The target was the R3H domain of the RNA-binding protein KhpB from Streptococcus pneumoniae serotype 2.

Target sequence: EHRAEVLQTYAQKLATRVLEEGRSHKTDPMSNSERKIIHRIISRMDGVTSYSEGDEPNRYVVVDTE

Starting antibody Fv, numbered sequentially along each chain: VH: QVQLVQSGAEVKKPGASVKVSCKASGYISPDDTINWMRQAPGQGLEWMGWIHLEDGETTYADKFQGRVTFTLDTSISTAYMELSRLRSDDTAVYYCARAIKVLGLYIITKWGQGTLVTVSS VL: DVVMTQSPLSLPVTLGQPASISCRSSQSLLSSFEFNSLHWYLQKPGQSPQLLIYLASRRDWGVPDRFSGSGSGTDFTLKISRVEAEDVGVYYCMQALGEYGTFGQGTKLEIK

Here is the predicted structure of the unmutated complex.
């Protein structure tokens, strides 16, 4: 509920930044459940893609241009 | 929706202990915390600390370190706050509250109804 | 420890007029994910506190849009565009960056 709204806002910020700057951005580490939600949000957006990198507990999201 | 229901009012003598319960219902994530606050009559809110639901780890505000203990009984979805060596200035309404965790941040989103604890000789 | 300072502590307001409450933190509340860990609560007379605004500017579900939060870092403001009778109570800001929470002193809003 509140968690999903925060993650939606953050994913949209990341996507906007990637599209405006034309290069990938890496997040700070976050939980597996948070990464899954961000990937789902990004997957519904045009022009951006995402994937996870690193090993727990330092695993993070990369958002990139398609 | 999350709901938190606390145990009833208590009257205690100085030197005694009190244990307040906080029963949670609704969706609760393992990353959530139960926070405890108190509010003396006519005064503001005071944060006492929290307990993490996944592993039972606690953090106590310095003022209460050594006098307060938070525990969980996960089988009945209930958190407890026990305050020992009570004094008259511990008279307050005690609240439990649930915080969600997101991106490393904690947000208290729901409060219990409060439990009046009166300490008098 | 982080110190939270609210002003004013007492806020008499005429019905229908705007209200503004300030909250200042001794340390920046901006996280590495660029959210401010600052929340606003309203405690109506005889009730437990309820969430109004989280992360400085986000309204909780069911909170009327006459309430708005703003600010970043150390200085934060809660505004009510037109005060209604149901807005009476004590408003608290709370920081929750890191392991410890801290409330401001509270601002008592009254209709004069």
């Amino acid at each position: 509920e509140h968690r999903a709204e925060v993650l939606q806002t953050y994913a949209q910020k990341l996507a906007t930044r990637v599209l405006e700057e034309g290069r990938s951005h890496k997040t700070d580490p976050m939980s597996n459940s948070e990464r899954k939600i961000i990937h789902r949000i990004i997957s519904r957006m045009d022009g951006v893609t995402s994937y996870s990198e690193g090993d727990e507990p330092n695993r993070y999201v990369v958002v990139d241009t398609e | 929706q999350v709901q938190l229901v606390q145990s009833g009012a208590e009257v205690k003598k100085p030197g005694a202990s009190v244990k307040v319960s906080c029963k949670a219902s609704g969706y609760i994530s393992p990353d959530d915390t139960i926070n405890w606050m108190r509010q003396a009559p006519g005064q503001g809110l005071e944060w006492m600390g929290w307990i993490h639901l996944e592993d039972g780890e606690t953090t106590y505000a310095d003022k209460f370190q050594g006098r307060v203990t938070f525990t969980l009984d996960t089988s009945i979805s209930t958190a407890y706050m026990e305050l020992s060596r009570l004094r008259s200035d511990d008279t307050a309404v005690y609240y439990c509250a649930r915080a969600i965790k997101v991106l490393g941040l904690y947000i208290i989103t729901k409060w219990g109804q409060g439990t009046l604890v009166t300490v008098s000789s | 420890d982080v110190v939270m300072t609210q002003s004013p502590l007492s806020l008499p307001v005429t019905l229908g007029q705007p209200a503004s409450i300030s909250c200042r933190s001794s340390q920046s509340l901006l996280s590495s994910f660029e959210f401010n860990s600052l929340h606003w609560y309203l405690q109506k007379p005889g009730q437990s506190p309820q969430l109004l605004i989280y992360l400085a500017s986000r309204r909780d579900w069911g909170v009327p849009d006459r309430f708005s939060g703003s600010g970043s870092g150390t200085d934060f403001t809660l505004k009510i565009s037109r005060v209604e009778a149901e807005d009476v109570g004590v408003y608290y800001c709370m920081q929750a960056l890191g392991e410890y929470g801290t409330f401001g002193q509270g601002t008592k809003l009254e209709i004069k």

All structures and changes in binding described here were predicted, and none was measured.

In our computational screen, heavy G104R+T109D was predicted to weaken binding greatly relative to the starting Fv, the first incumbent. In CDR-H3, heavy Gly104 had made no steady target contact, while heavy Thr109 had rested against target His2. The new design could not be placed reliably on the target, so contacts offered no explanation.

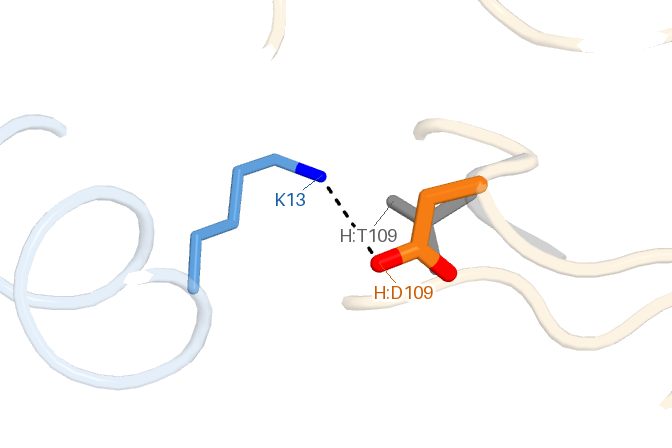
Heavy T109D is shown with target Lys13, the old binder laid onto the new pose (old side chain gray, new one orange, target residues blue). Here and below, any dashes link polar atoms that lie close in one sampled model; the description keeps to bonds found in a majority of the models.

A quick pass on heavy L103H + light S32N predicted much weaker binding. Heavy Leu103 in CDR-H3 had nestled among target Leu7, Tyr10 and Met30 and made a backbone hydrogen bond to target Glu34. Light Ser32 in CDR-L1 had hydrogen-bonded to target Asp28. No trustworthy pose emerged. A polar imidazole probably suited that hydrophobic patch poorly, although neither substitution was tested alone.

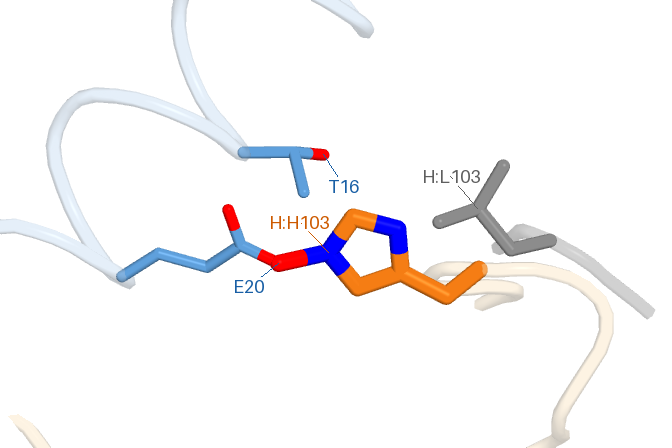
Heavy L103H is shown with target Thr16 and Glu20, the old binder laid onto the new pose.

Next came heavy K101D+V102Q + light F35L, which was predicted to hurt binding badly. Heavy Lys101 had made a backbone hydrogen bond to target Arg3, and heavy Val102 had fitted against target Arg3, Val6 and Leu7. Light Phe35 in CDR-L1 had covered target Val6, Thr9 and Tyr10. The new pose was uncertain, but adding polarity and removing a ring plausibly spoiled the fit to this largely nonpolar helix face.

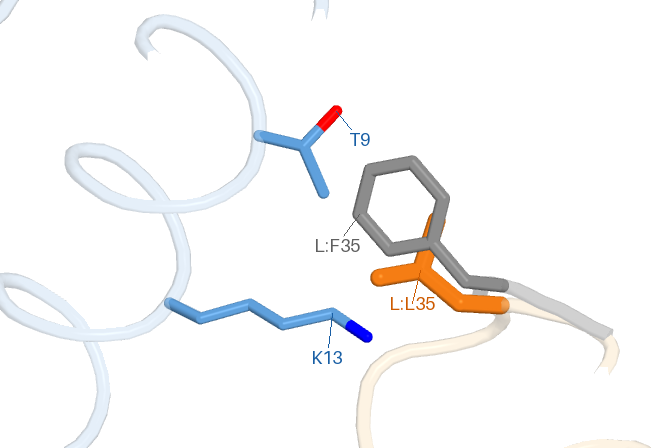
Light F35L is shown with target Thr9 and Lys13, the old binder laid onto the new pose.

Our calculations indicated that heavy V102N + light Y54H strongly disfavored complex formation. Light Tyr54, a framework residue, had leaned on target His2 and hydrogen-bonded to target Glu5. Again the pose was unreliable. This design and the previous one both put an amide in place of heavy Val102, suggesting that target Val6 and Leu7 preferred a hydrocarbon neighbor.

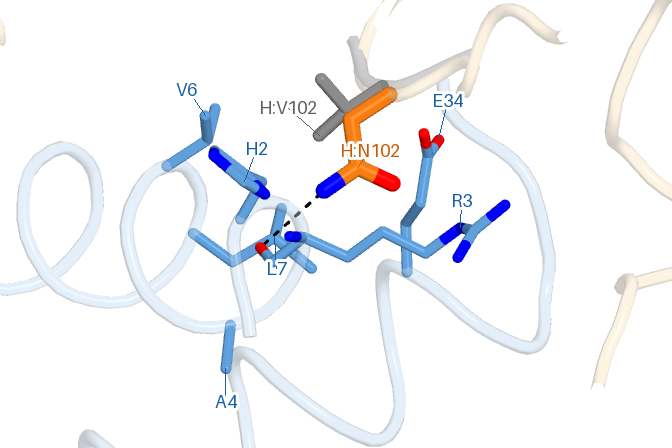
Heavy V102N is shown with target His2, Arg3, Ala4, Val6, Leu7 and Glu34.

In the screen, heavy I100D+K101E was predicted to weaken binding sharply. Heavy Asp100 hydrogen-bonded to target His2, where isoleucine had supplied nonpolar contact. Heavy Glu101 kept the backbone bond to target Arg3 but brought a negative charge close to target Glu34. Elsewhere, light Phe35 lost touch with target Thr9, while heavy Leu103 and light Arg58 gained packing. Charge repulsion and the cost of desolvating carboxylates may have outweighed those gains.

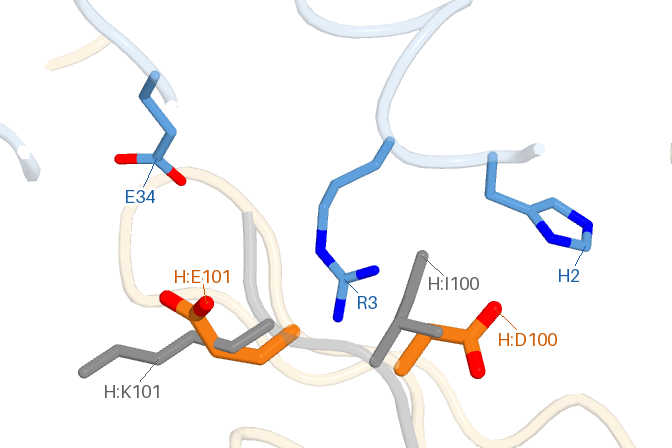
Heavy I100D+K101E is shown with target His2, Arg3 and Glu34.

On a quick computational pass, heavy I100V + light L97F seemed to help binding, and the design became the incumbent. Heavy Val100, one carbon smaller than isoleucine, lay against target Arg3 instead of His2. Light position 97 in CDR-L3 had no steady target contact before or after. The smaller side chain may have seated CDR-H3 better, but the credit could not be divided between the substitutions.

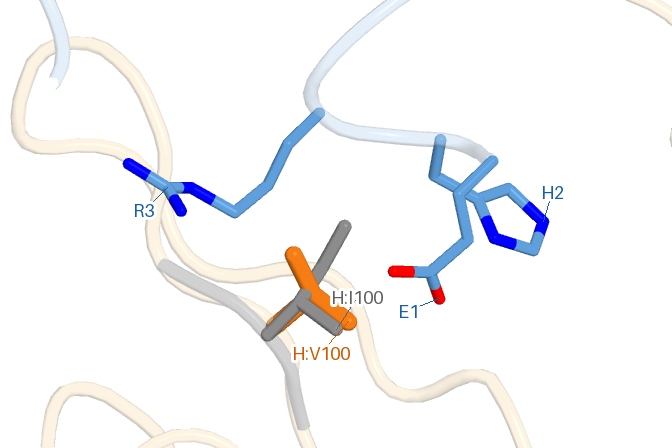
Heavy I100V is shown with target Glu1, His2 and Arg3.

Then came heavy G104R+T109D + light Y100P, which left predicted binding about the same and was not kept. Heavy Arg104 reached where glycine had not, forming a salt bridge with target Asp28 and a hydrogen bond to the backbone of target Pro29. Heavy Asp109 kept threonine's contact with target His2 and added a hydrogen bond. Light position 100 in CDR-L3 stayed out of steady contact. The heavy pair had fared very poorly in the first design, so its effect apparently depended on the surrounding sequence.

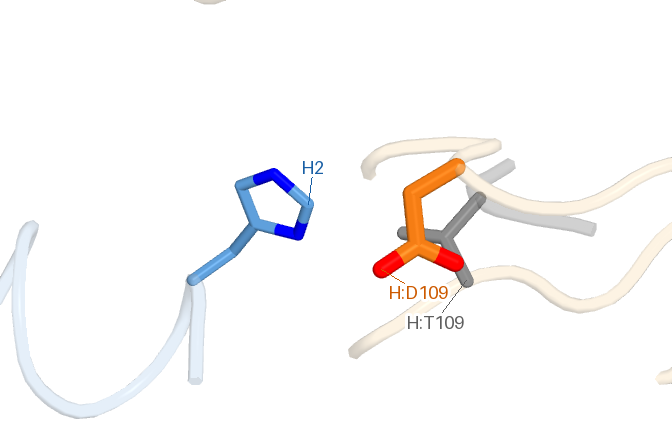
Heavy T109D is shown with target His2.

Our calculations indicated that light F35W+Y54N+R58Q strongly disfavored the complex. Light Trp35 still met target Val6 and Thr9 but lost Tyr10. Light Asn54 only grazed target His2 and Val6, without tyrosine's bond to target Glu5. In CDR-L2, light Gln58 gave up arginine's salt bridge to target Glu5 and hydrogen bond to target Thr9. New contacts from heavy Ser29 to target Arg3 and from light Leu51 to target His2 apparently could not offset these losses along the helix.

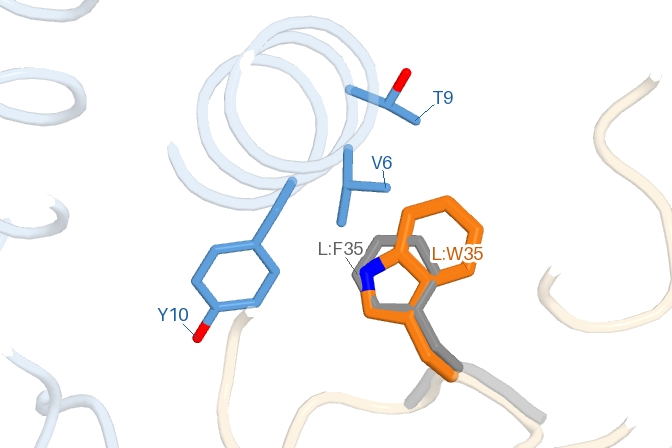
Light F35W is shown with target Val6, Thr9 and Tyr10.

In our screen, heavy K101W + light S32H+E34W was predicted to weaken binding. Heavy Trp101 preserved the backbone bond to target Arg3, and light His32 preserved the hydrogen bond to target Asp28 while adding packing. In CDR-L1, light Glu34 had formed salt bridges with target Lys13 and Arg17. Tryptophan instead spread across target Tyr10, Lys13, Leu14, Arg17 and His25, with a backbone bond to Lys13. Light Tyr54 also lost its bond to target Glu5. Broader contact was perhaps a poor exchange for complementary charge.

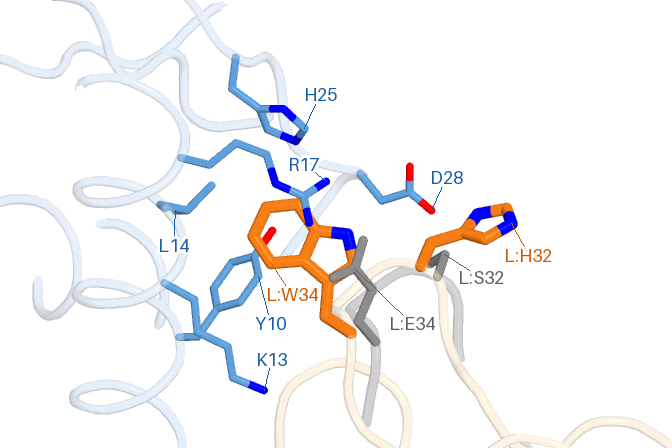
Light S32H+E34W is shown with target Tyr10, Lys13, Leu14, Arg17, His25 and Asp28.

A quick pass on heavy K101N + light R58K+F97L predicted slightly better binding, making this design the incumbent. Heavy Asn101 retained the backbone bond to target Arg3. Light Lys58 kept arginine's salt bridge to target Glu5 and hydrogen bond to target Thr9 and also lay snugly against both, although light Tyr54 lost its bond to that glutamate. Light position 97 returned to leucine, still without steady contact, so phenylalanine there appeared dispensable. Heavy Val100 was carried forward.

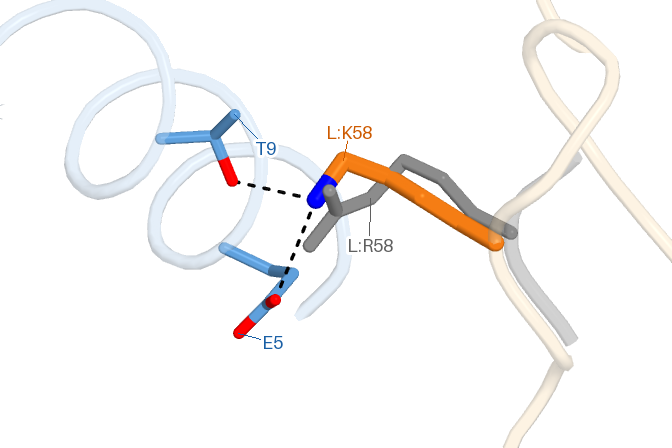
Light R58K is shown with target Glu5 and Thr9.

The next design was heavy G104R+T109D + light K58M. It hardly changed predicted binding, and the incumbent stayed. Heavy Arg104 hydrogen-bonded to the backbone of target Pro29, and heavy Asp109 to target His2. Light Met58 still touched target Glu5 but lacked lysine's salt bridge and its contacts with target Thr9. Light Tyr54 regained its bond to target Glu5, and heavy Val100 and Leu103 gained packing. Gains and losses may have cancelled.

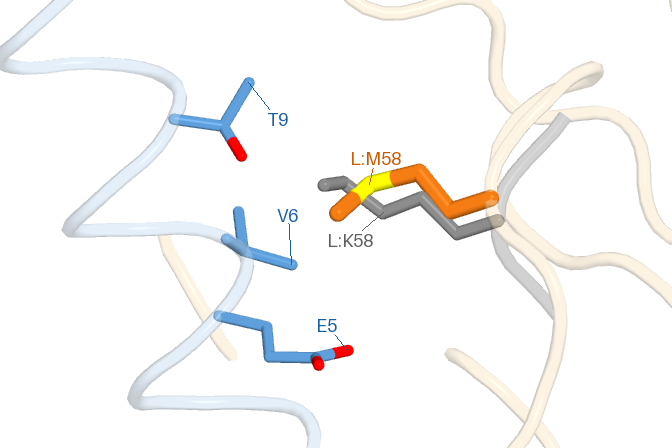
Light K58M is shown with target Glu5, Val6 and Thr9.

Our calculations indicated that heavy T109D + light E99A+Y100T was roughly neutral toward complex formation, so it was not carried forward. Heavy Asp109 again added a hydrogen bond to target His2, and light Glu34 gained packing and a salt bridge with target Lys13. Neither CDR-L3 position engaged the target steadily before or after. The added polar contacts brought no evident benefit, perhaps because they replaced similar bonds to water.

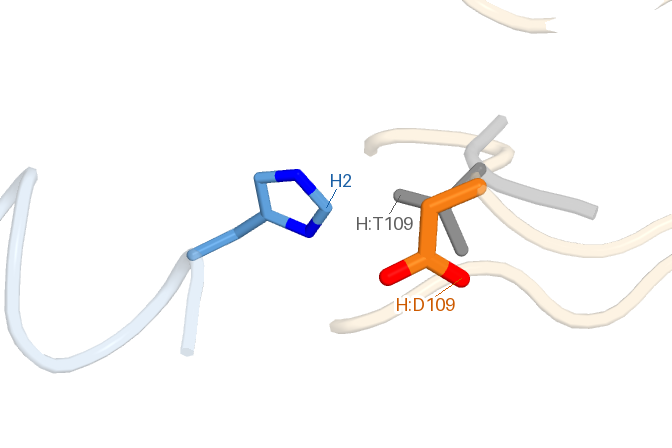
Heavy T109D is shown beside target His2.

In the screen, heavy I108V+T109D + light E99A was predicted to leave binding essentially unchanged, and the incumbent remained. Heavy position 108 in CDR-H3 and light position 99 had no lasting target contact in either form. Heavy Asp109 added its bond to target His2, heavy Val100 settled against target Arg3, and light Lys58 lost its packing with target Glu5. Trimming these two noncontacting side chains appeared to be tolerated.

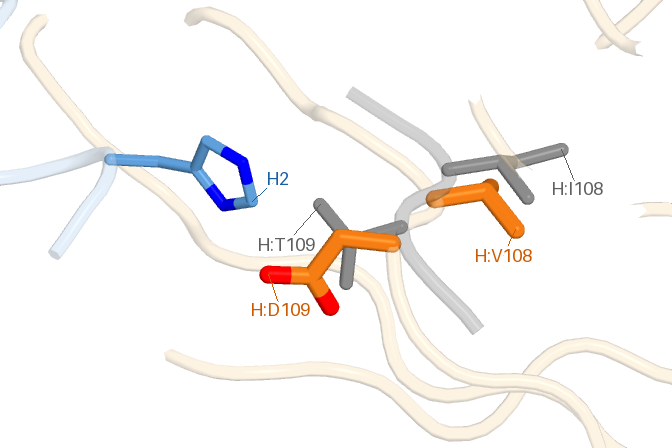
Heavy I108V+T109D is shown with target His2.

On a quick computational pass, heavy E57A+T109D seemed to hurt binding slightly. Heavy position 57 in CDR-H2 had no steady target contact either way. Hydrogen bonds appeared from heavy Asp109 to target His2, heavy Asp31 to target Ser33, and light Tyr54 to target Glu5. However, light Glu34 lost its backbone bond to target Lys13, and light Lys58 let go of target Glu5. A small shift across the interface may have been responsible.

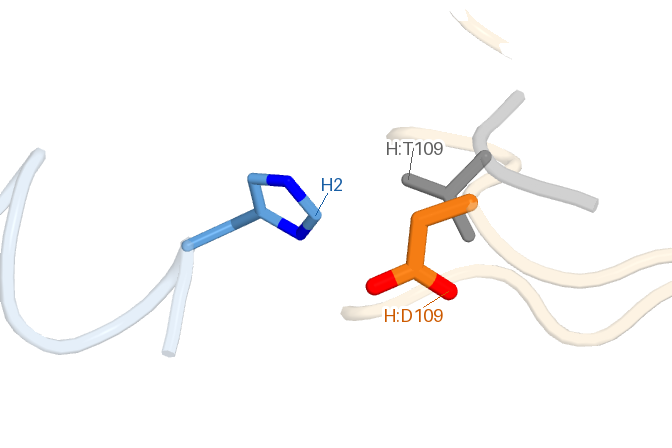
Heavy T109D is drawn with target His2.

Next was light S32K+E34Q, which was predicted to hurt binding. Light Lys32 lay against target Asp28 without serine's hydrogen bond, and the opposite charges formed no salt bridge. Light Gln34 merely brushed target Lys13, losing the backbone bond there and the salt bridge with target Arg17. Heavy Arg98 also came close to the like charge of target Arg3. Both neutral replacements for light Glu34 had now accompanied weaker predicted binding, suggesting that its charge mattered, though light Ser32 changed each time too.

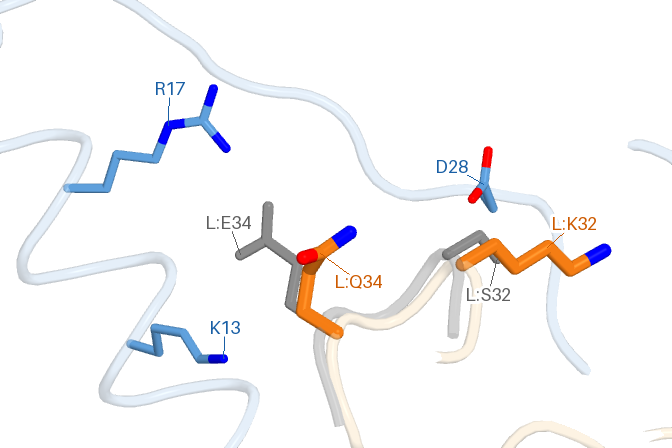
Light S32K+E34Q is shown with target Lys13, Arg17 and Asp28.

Our calculations indicated that heavy N101E + light L55Q strongly disfavored complex formation. Heavy Asn101 had supplied the backbone bond to target Arg3, and light Leu55 in CDR-L2 had rested on target Val6. No dependable pose was found. Glutamate may have been repelled by target Glu34, as suspected earlier, and glutamine was probably a poor partner for the target's valine.

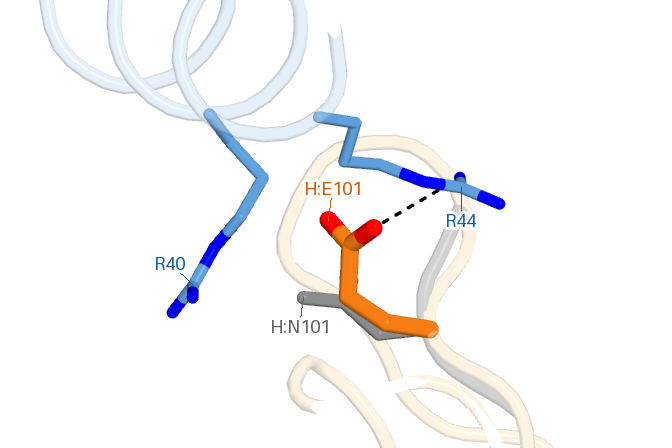
Heavy N101E is shown with target Arg40 and Arg44, the old binder laid onto the new pose.

In our screen, heavy Y106S+T109D + light K58M was predicted to strengthen binding slightly, and it became the incumbent. Heavy position 106 in CDR-H3 had no steady target contact as tyrosine or serine. Heavy Asp109 added its hydrogen bond to target His2, while light Met58 retained only packing with target Glu5. Those two substitutions had been neutral alongside heavy G104R, which hinted at an indirect contribution from heavy Ser106, but no design isolated it and the contacts did not explain the gain.

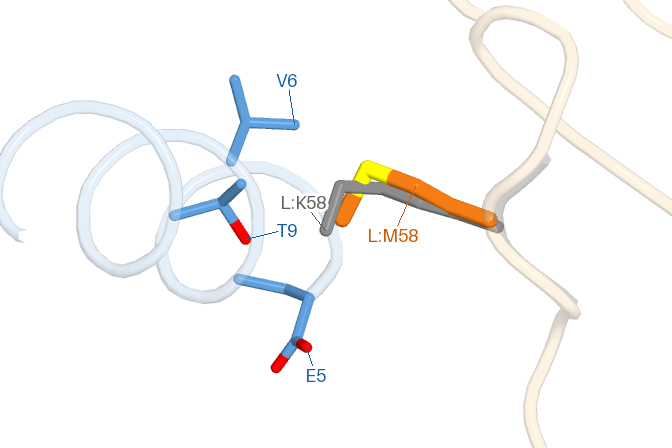
Light K58M is drawn with target Glu5, Val6 and Thr9.

That design was the best overall and was predicted to bind far better than the starting Fv. It carried heavy I100V+K101N+Y106S+T109D + light R58M, and its interface was modelled with confidence.

Final sequence: VH: QVQLVQSGAEVKKPGASVKVSCKASGYISPDDTINWMRQAPGQGLEWMGWIHLEDGETTYADKFQGRVTFTLDTSISTAYMELSRLRSDDTAVYYCARAVNVLGLSIIDKWGQGTLVTVSS VL: DVVMTQSPLSLPVTLGQPASISCRSSQSLLSSFEFNSLHWYLQKPGQSPQLLIYLASMRDWGVPDRFSGSGSGTDFTLKISRVEAEDVGVYYCMQALGEYGTFGQGTKLEIK

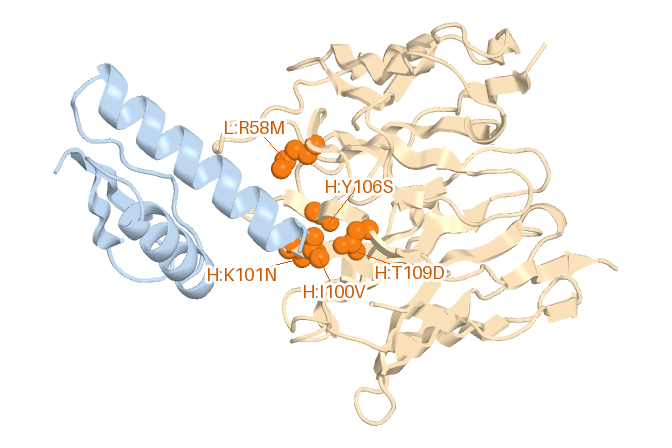
The whole final complex is shown with the target pale blue, the binder pale orange and side chains that differ from the start as orange spheres.

The predictions favored a hydrophobic center over target Val6, Leu7, Tyr10 and Met30, built from aliphatic side chains at heavy Val102, heavy Leu103 and light Leu55 and aromatic rings at light Phe33 and Phe35. Around it, they favored matched polar partners: acidic light Glu34 by target Lys13 and Arg17, and small, hydrogen-bonding light Ser32 by target Asp28. At the start of the target helix, light Tyr54, light Asp60 and heavy Asp109 held target His2, while heavy Asp32 and a backbone bond from heavy Asn101 held target Arg3.

There was more latitude at heavy 109, where threonine or aspartate served, and at light 58, where the long side chains of arginine, lysine and methionine all appeared in incumbents. The best designs had a small nonpolar valine at heavy 100 and a neutral asparagine at heavy 101. Since substitutions always came in groups, these preferences remained inferences. The predictions argued against polar replacements in the hydrophobic center, acids at heavy 100 or 101, replacing light Phe35 or Tyr54, and removing the charge of light Glu34, even in exchange for a broader contact surface.